Scientist: The target is the surface-adhesin protein E-like domain-containing protein from Brevundimonas, with this sequence: MRTRYRLNTLAAMSGALALAGPVSAQEAVPPAPAPPESSTQTPAPAGSDWWVFSRSDQRGYLIDVNSIARTGDELTVTIARVPRQGDPTDYSHTRDVFGIRCAARETHVDQAMDVFEDGEPTEAYATGEPWEAIRPGSLDEGARVIACEDRRPPGPSYPSVNAWIDAGRP

The starting minibinder is: MEIEEFEFKSTEEMENDEEMKKYKGYPGVADRIKEGLKKGIKVFEIFLIDEEGEPYFLHIEIEKLSKESFKVKLTKLDEEDR

Predicted starting complex, target first:
Amino acid sequence: MRTRYRLNTLAAMSGALALAGPVSAQEAVPPAPAPPESSTQTPAPAGSDWWVFSRSDQRGYLIDVNSIARTGDELTVTIARVPRQGDPTDYSHTRDVFGIRCAARETHVDQAMDVFEDGEPTEAYATGEPWEAIRPGSLDEGARVIACEDRRPPGPSYPSVNAWIDAGRP
Amino acid sequence: MEIEEFEFKSTEEMENDEEMKKYKGYPGVADRIKEGLKKGIKVFEIFLIDEEGEPYFLHIEIEKLSKESFKVKLTKLDEEDR
């Protein structure tokens, strides 16, 4: 037996609530990007910019929008697959470099790497995976929309995967 | 915030459900639910784009009821729900 219904929270109902939507925008929420420079400042490499674009009770999926490299209609972009739970000092996770054909709507994992618990990545290796069509609603479609169409999921973003882990893996 | 709740006797029933087929991101949403049932994952959030081109997260909760049957709660999260 199948039971289905919809609950809509239309304006009439929202009008009755002082939702915690105090417009006190939480703009002071960003993880601390470059606070005052320390005395050990060096010429910093261009930072990463990691956005959570999917998550579950087991994994967070982040995309580094500063890793996008374009060649014609193809691009590559780095994705991190990170345990949602873990020791606050355990930075281990997996990174995949996706290849995306924007017009053809195809993707594959071009390279993969592991990141150790101290946050140090290993050397990437080619996976040899074939190109496959991107399905609507898939994780790969989320990456395509971000990388090919310059869309962004709701924020915030993080300067590193470690910063997201330090923030409690939200 | 929009909430839709479904109860299915099987994943086959879900895959053939006309309201699920209308859902933005089908069949990927259905695939994620099937994987969650298989792996024991109960909560997902997926980044989607609506018909107006606006990004949102779809929050998916799965409650297994028996060996084959389950409930799914789909919640479209707006910015303040995060």

Colleague: All structures and binding changes here are computed predictions, unconfirmed by measurement.

Scientist: The first design changes the binder's aspartate 17 to serine. Asp17 sits in a loop and forms a salt bridge with target Arg2. What happens?

Colleague: The calculation is indifferent, so the parent sequence, our best so far, stays. Ser17 has no lasting target contact, which suggests that salt bridge is dispensable.

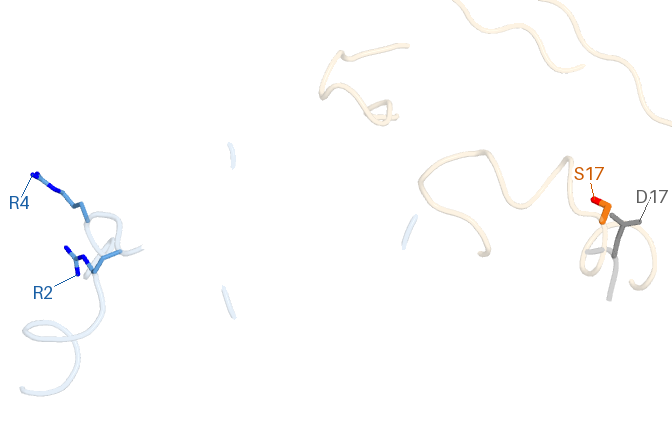
Aspartate 17 to serine, with the old side chain gray, the new one orange, and target Arg2 and Arg4 blue. Only one of the repeated predictions is pictured each time, with dashes for its possible hydrogen bonds; a bond that most other predictions lack is treated as absent in the text.

Scientist: What about tyrosine 26 to phenylalanine, in the binder's third helix? Tyr26 only grazes target Pro136.

Colleague: It is strongly favored by the calculation and becomes the parent sequence. Phe26 has no persistent target contact, so its contacts don't explain the gain. Losing the hydroxyl may help the helix settle within the binder.

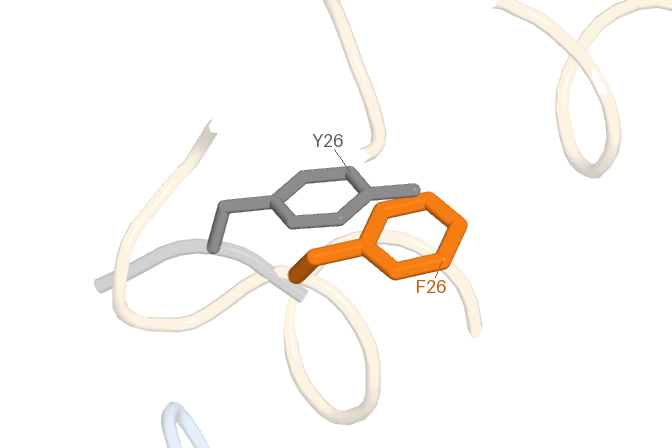
Tyrosine 26 to phenylalanine, with no target residue near enough to draw.

Scientist: And isoleucine 41 to asparagine? This loop residue rests against target Gln58.

Colleague: The calculation disfavors it. Asn41 merely brushes target Asp57, and binder Val43 loses a hydrogen bond to that residue. A small polar side chain probably fits against Gln58 less well.

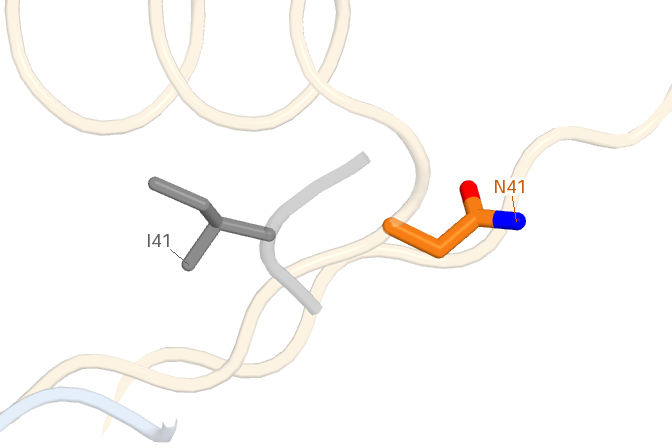
Isoleucine 41 to asparagine, with the old binder overlaid on the new pose and no target residue in range.

Scientist: Next is aspartate 78 to threonine, at a loop position with no stable target contact.

Colleague: This one is favored and carried forward. Thr78 only skims target Pro154, too little to explain the result, though removing a negative charge may suit the loop.

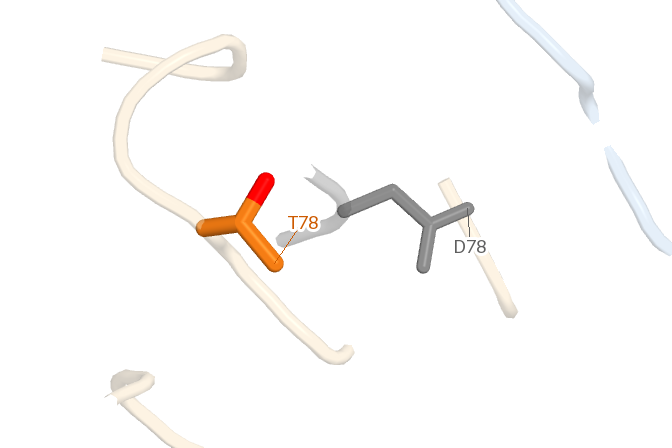
Aspartate 78 to threonine, with the old binder overlaid on the new pose and no target residue in range.

Scientist: In the binder's third strand, Tyr56 lightly touches target Pro154. How does tyrosine 56 to phenylalanine fare?

Colleague: It comes out about level and is not kept. Phe56 makes the same faint contact, so the hydroxyl seems unimportant.

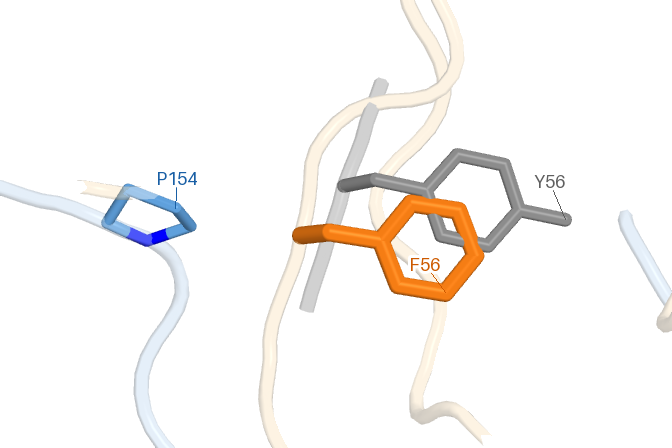
Tyrosine 56 to phenylalanine, beside target Pro154.

Scientist: Binder Asp17 still pairs with target Arg2. What does aspartate 17 to glutamine do?

Colleague: It is disfavored. Gln17 hardly reaches Arg2, but serine gives up the salt bridge too, without penalty. The difference may be that binder Lys22 now lies near target Arg4, bringing positive charges together.

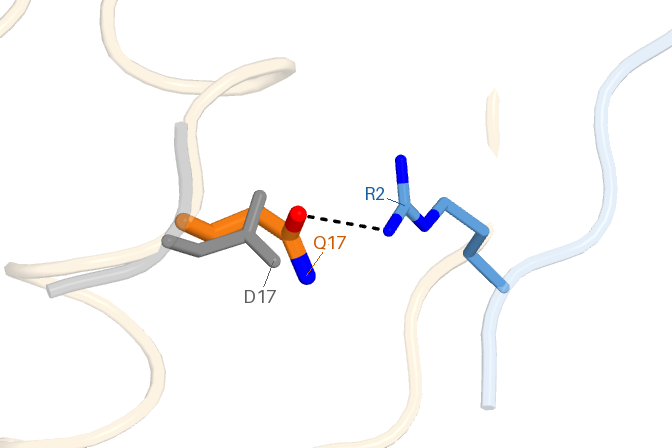
Aspartate 17 to glutamine, beside target Arg2.

Scientist: Now two substitutions together: proline 27 to arginine and isoleucine 41 to tyrosine. Pro27, in the third helix, lies against target Pro136, and Ile41 against target Gln58.

Colleague: The calculation strongly disfavors the pair. Tyr41 still meets Gln58, but Arg27 leaves Pro136, and binder Val43 loses a hydrogen bond to target Asp57. Losing the fit between proline rings is a plausible cause, although neither substitution is tested alone.

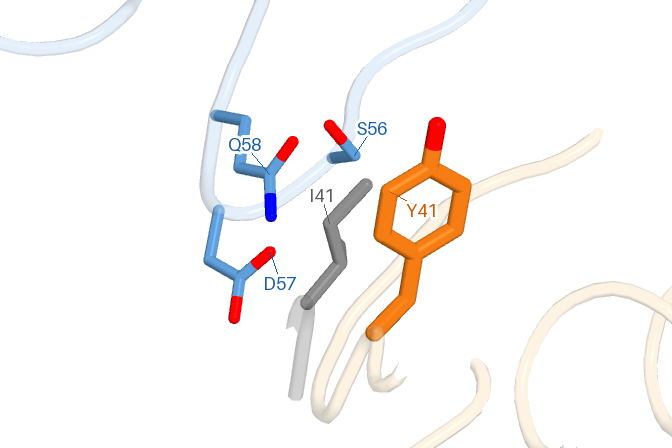
Isoleucine 41 to tyrosine, with target Ser56, Asp57 and Gln58.

Scientist: How about threonine 11 to phenylalanine with valine 43 to serine? Thr11, in the first helix, has no regular target partner. Val43, in the second strand, makes backbone hydrogen bonds with target Asp57.

Colleague: The design is neither favored nor disfavored, and the parent sequence stands. Phe11 finds no partner either. Ser43 loses a bond but keeps the backbone-to-backbone pairing with Asp57, which apparently doesn't require valine.

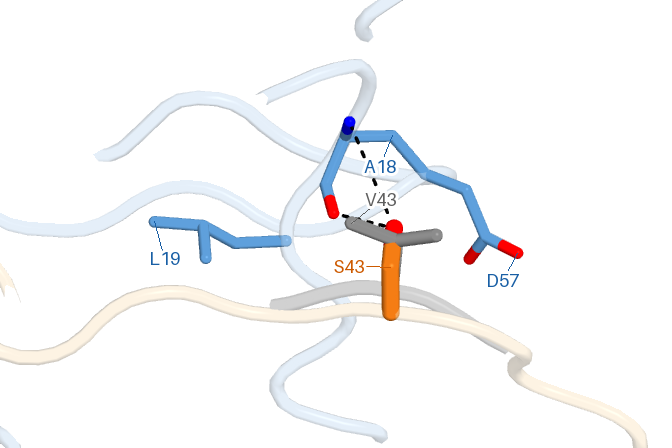
Valine 43 to serine, with the old binder overlaid on the new pose, near target Ala18, Leu19 and Asp57.

Scientist: Take phenylalanine 47 to alanine, also in the second strand. Phe47 pairs its backbone with target Phe53 and sets its ring among target Phe53, Gly142, Val145, Ile146, Arg152 and Pro153.

Colleague: That is heavily disfavored. Ala47 keeps the backbone pairing, but its packing is reduced to Pro153. The binder shifts, and its third helix loses its contacts with target Pro136 and Arg135. A methyl group presumably cannot fill this largely hydrophobic pocket.

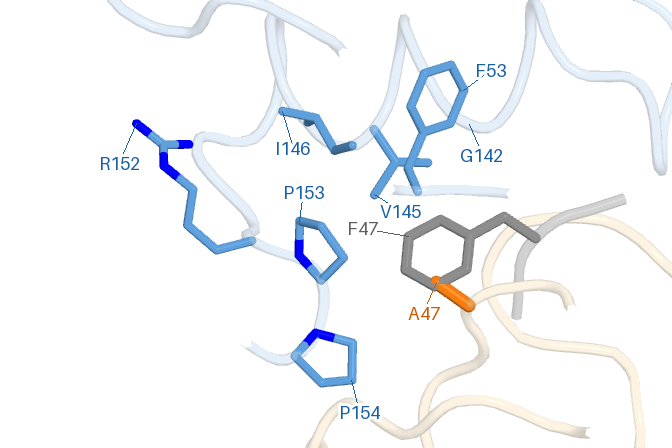
Phenylalanine 47 to alanine, among target Phe53, Gly142, Val145, Ile146, Arg152, Pro153 and Pro154.

Scientist: And phenylalanine 57 to tyrosine? From the third strand, Phe57 contacts target Phe53, Pro153 and Pro154.

Colleague: The calculation disfavors it by a wide margin. Tyr57 keeps those contacts and adds a hydrogen bond to the backbone of target Val52, while binder Ile3 loses its backbone pairing with target Tyr5. Burying a hydroxyl may cost more than the new bond repays.

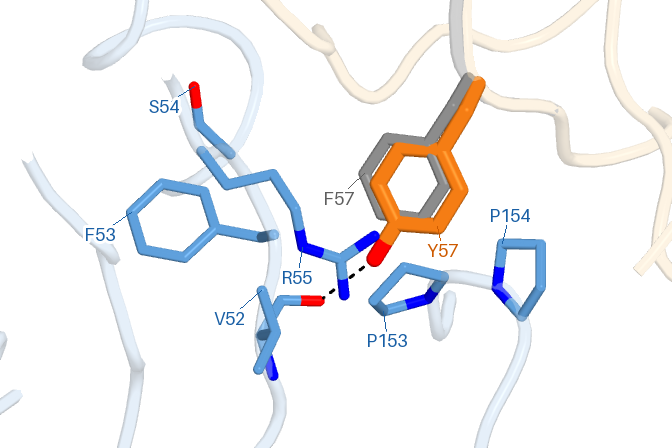
Phenylalanine 57 to tyrosine, with target residues including Val52, Phe53, Pro153 and Pro154.

Scientist: Another design combines lysine 24 to proline and arginine 82 to leucine, both in loops. In the parent sequence, Lys24 grazes target Pro136 and Arg82 has no lasting target contact.

Colleague: The pair is favored, and both join the parent sequence. Pro24 makes no consistent target contact, while Leu82 settles against target Pro154. That nonpolar contact could help, as could a loop stiffened by proline, but their contributions can't be separated.

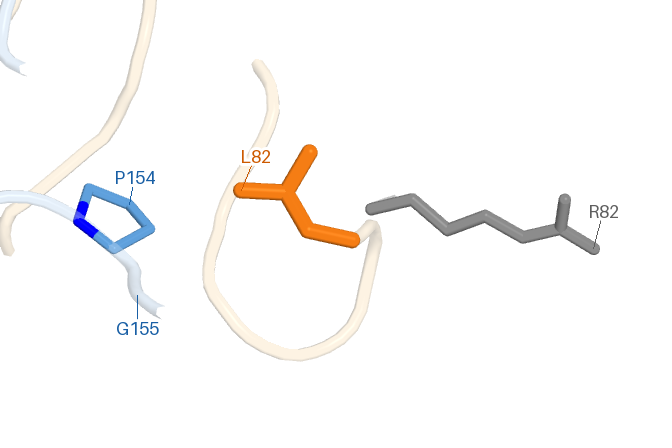
Arginine 82 to leucine, with target Pro154 and Gly155.

Scientist: On this new parent sequence, what about tyrosine 56 to phenylalanine? Tyr56 still just brushes target Pro154.

Colleague: Again the calculation has no real preference, so tyrosine stays. The ring remains at the edge of the interface with or without its hydroxyl.

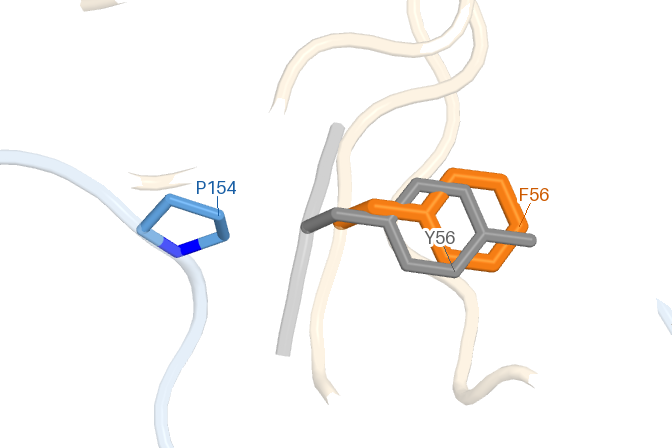
Tyrosine 56 to phenylalanine, next to target Pro154.

Scientist: Ile49, in the binder's second strand, lies against target Val145 and Arg151. What comes of isoleucine 49 to lysine?

Colleague: It is disfavored by the calculation. Lys49 keeps the Val145 contact and gains a salt bridge with target Glu149, but loses Arg151. The charge pair seemingly cannot replace isoleucine's branched, nonpolar fit.

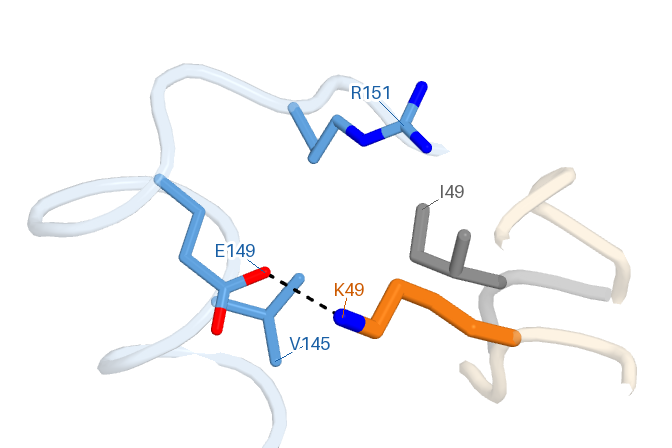
Isoleucine 49 to lysine, with target Val145, Glu149 and Arg151.

Scientist: And aspartate 17 to threonine? In the current parent sequence, Asp17 no longer holds on to the target.

Colleague: The result is essentially unchanged, and aspartate remains. Thr17 doesn't engage the target either, so there is probably little to gain or lose.

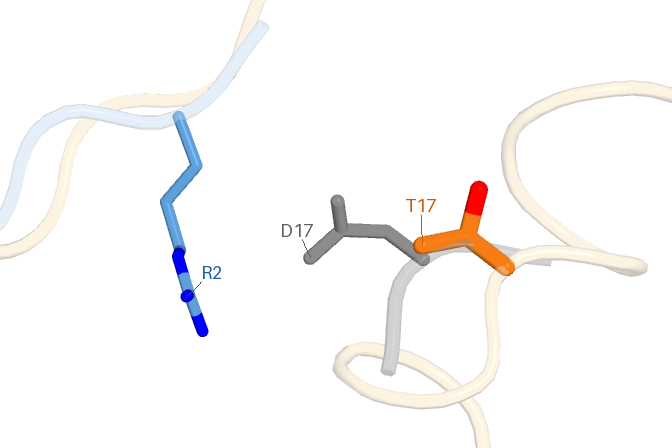
Aspartate 17 to threonine, with target Arg2.

Scientist: In the first strand, consider glutamate 4 to lysine with glutamate 7 to histidine. Glu4 lies along target Arg4 in a salt bridge, and Glu7 scarcely reaches target Met1.

Colleague: The calculation rates it about even, so neither is adopted. Both new residues lack stable target contacts, and their neighbors lose interactions with target Tyr5, Arg6 and Leu7. The target's N-terminal stretch may add little to predicted binding.

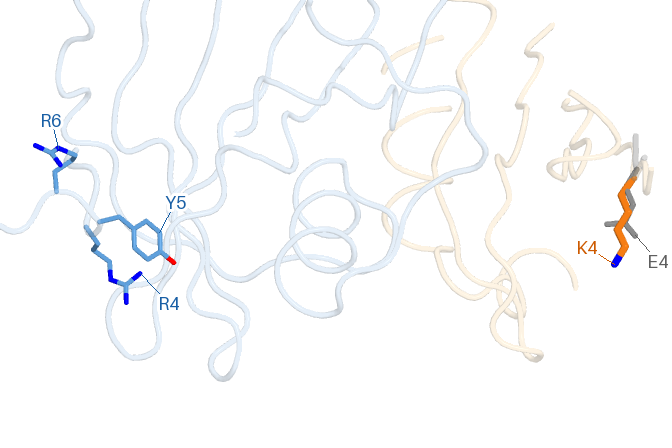
Glutamate 4 to lysine, with target Arg4, Tyr5 and Arg6.

Scientist: What about isoleucine 49 to tyrosine, at the position contacting target Val145 and Arg151?

Colleague: This design is disfavored. Tyr49 reaches both residues, but binder Glu79 loses its hydrogen bond to the backbone of target Gly155. Perhaps the bulkier ring changes how the binder sits.

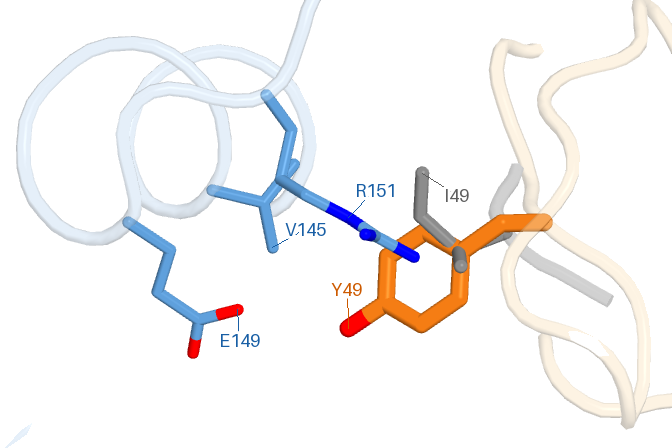
Isoleucine 49 to tyrosine, with target Val145, Glu149 and Arg151.

Scientist: And isoleucine 49 to alanine, starting from those same contacts?

Colleague: The calculation disfavors that too. Ala49 loses target Val145 and only grazes target Arg151. Together with lysine and tyrosine, this suggests the site prefers a medium-sized hydrophobic side chain.

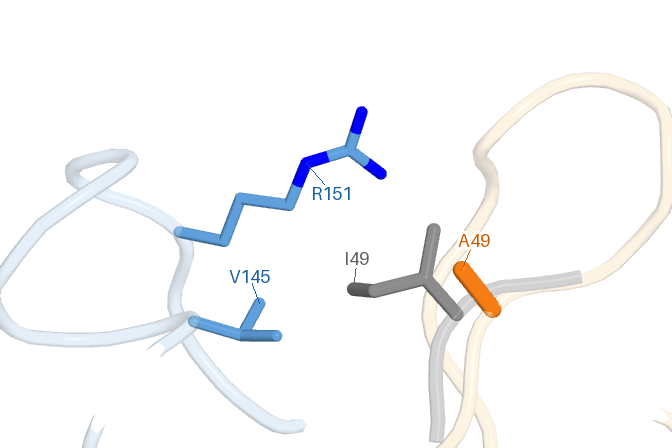
Isoleucine 49 to alanine, with target Val145 and Arg151.

Scientist: How does glutamate 45 to aspartate do? Glu45, in the second strand, makes backbone hydrogen bonds with target Ser54 and Arg55, and lies against Arg55 in a salt bridge.

Colleague: It is roughly a tie, leaving the parent sequence in place. Asp45 preserves all those interactions, so the shorter acid appears to reach well enough.

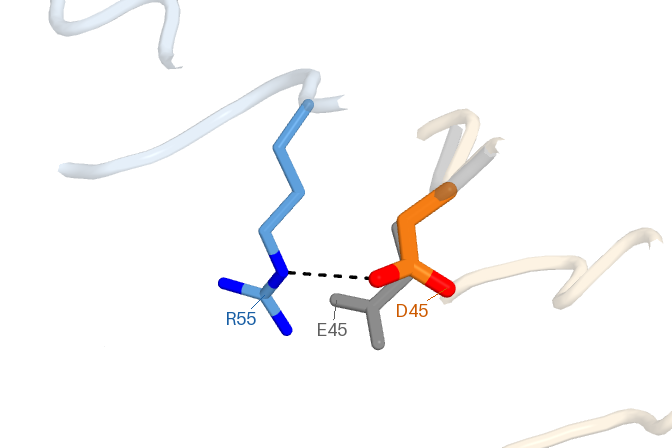
Glutamate 45 to aspartate, beside target Arg55.

Scientist: Which design is best overall?

Colleague: The one carrying tyrosine 26 to phenylalanine, aspartate 78 to threonine, lysine 24 to proline and arginine 82 to leucine. It is strongly favored over the start, and its interface is predicted with confidence. Its sequence is: MEIEEFEFKSTEEMENDEEMKKYPGFPGVADRIKEGLKKGIKVFEIFLIDEEGEPYFLHIEIEKLSKESFKVKLTKLTEEDL

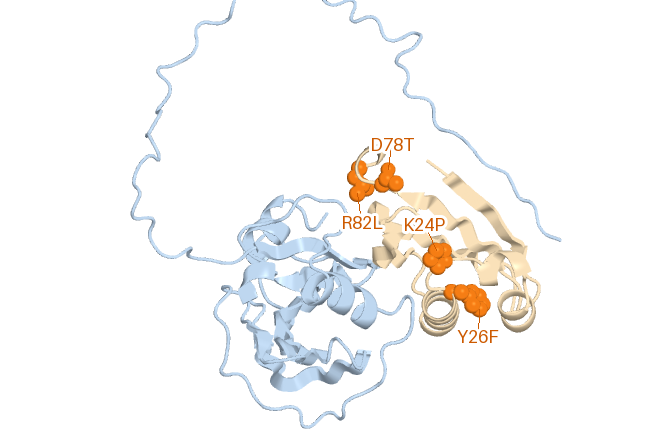
The final complex, with the target pale blue, the binder pale orange and the side chains that differ from the start as orange spheres.

Scientist: So what does this target want from a binder?

Colleague: The predictions favor a strand whose backbone, at binder positions 43, 45 and 47, pairs with target Asp57, Arg55 and Phe53. Beside it they favor a closely fitted hydrophobic cluster: binder Phe47 in the pocket around target Phe53 and Ile146, Phe57 against target Pro153 and Pro154, and Ile49 against target Val145 and Arg151. Either acid serves at binder position 45, opposite target Arg55. Binder Ile41 and Pro27 flank this core, though Pro27 is changed only in a pair.

Elsewhere in the binder, the predictions prefer Phe26 and Thr78, for reasons the contacts leave open, and Pro24 together with Leu82. Salt bridges to the target's N-terminus look dispensable. They argue against glutamine at 17, asparagine at 41, shrinking the side chain at 47, adding a hydroxyl at 57, and making 49 tiny, bulky or positively charged. In that hydrophobic cluster, even the substitutions that gain a hydrogen bond or salt bridge are disfavored.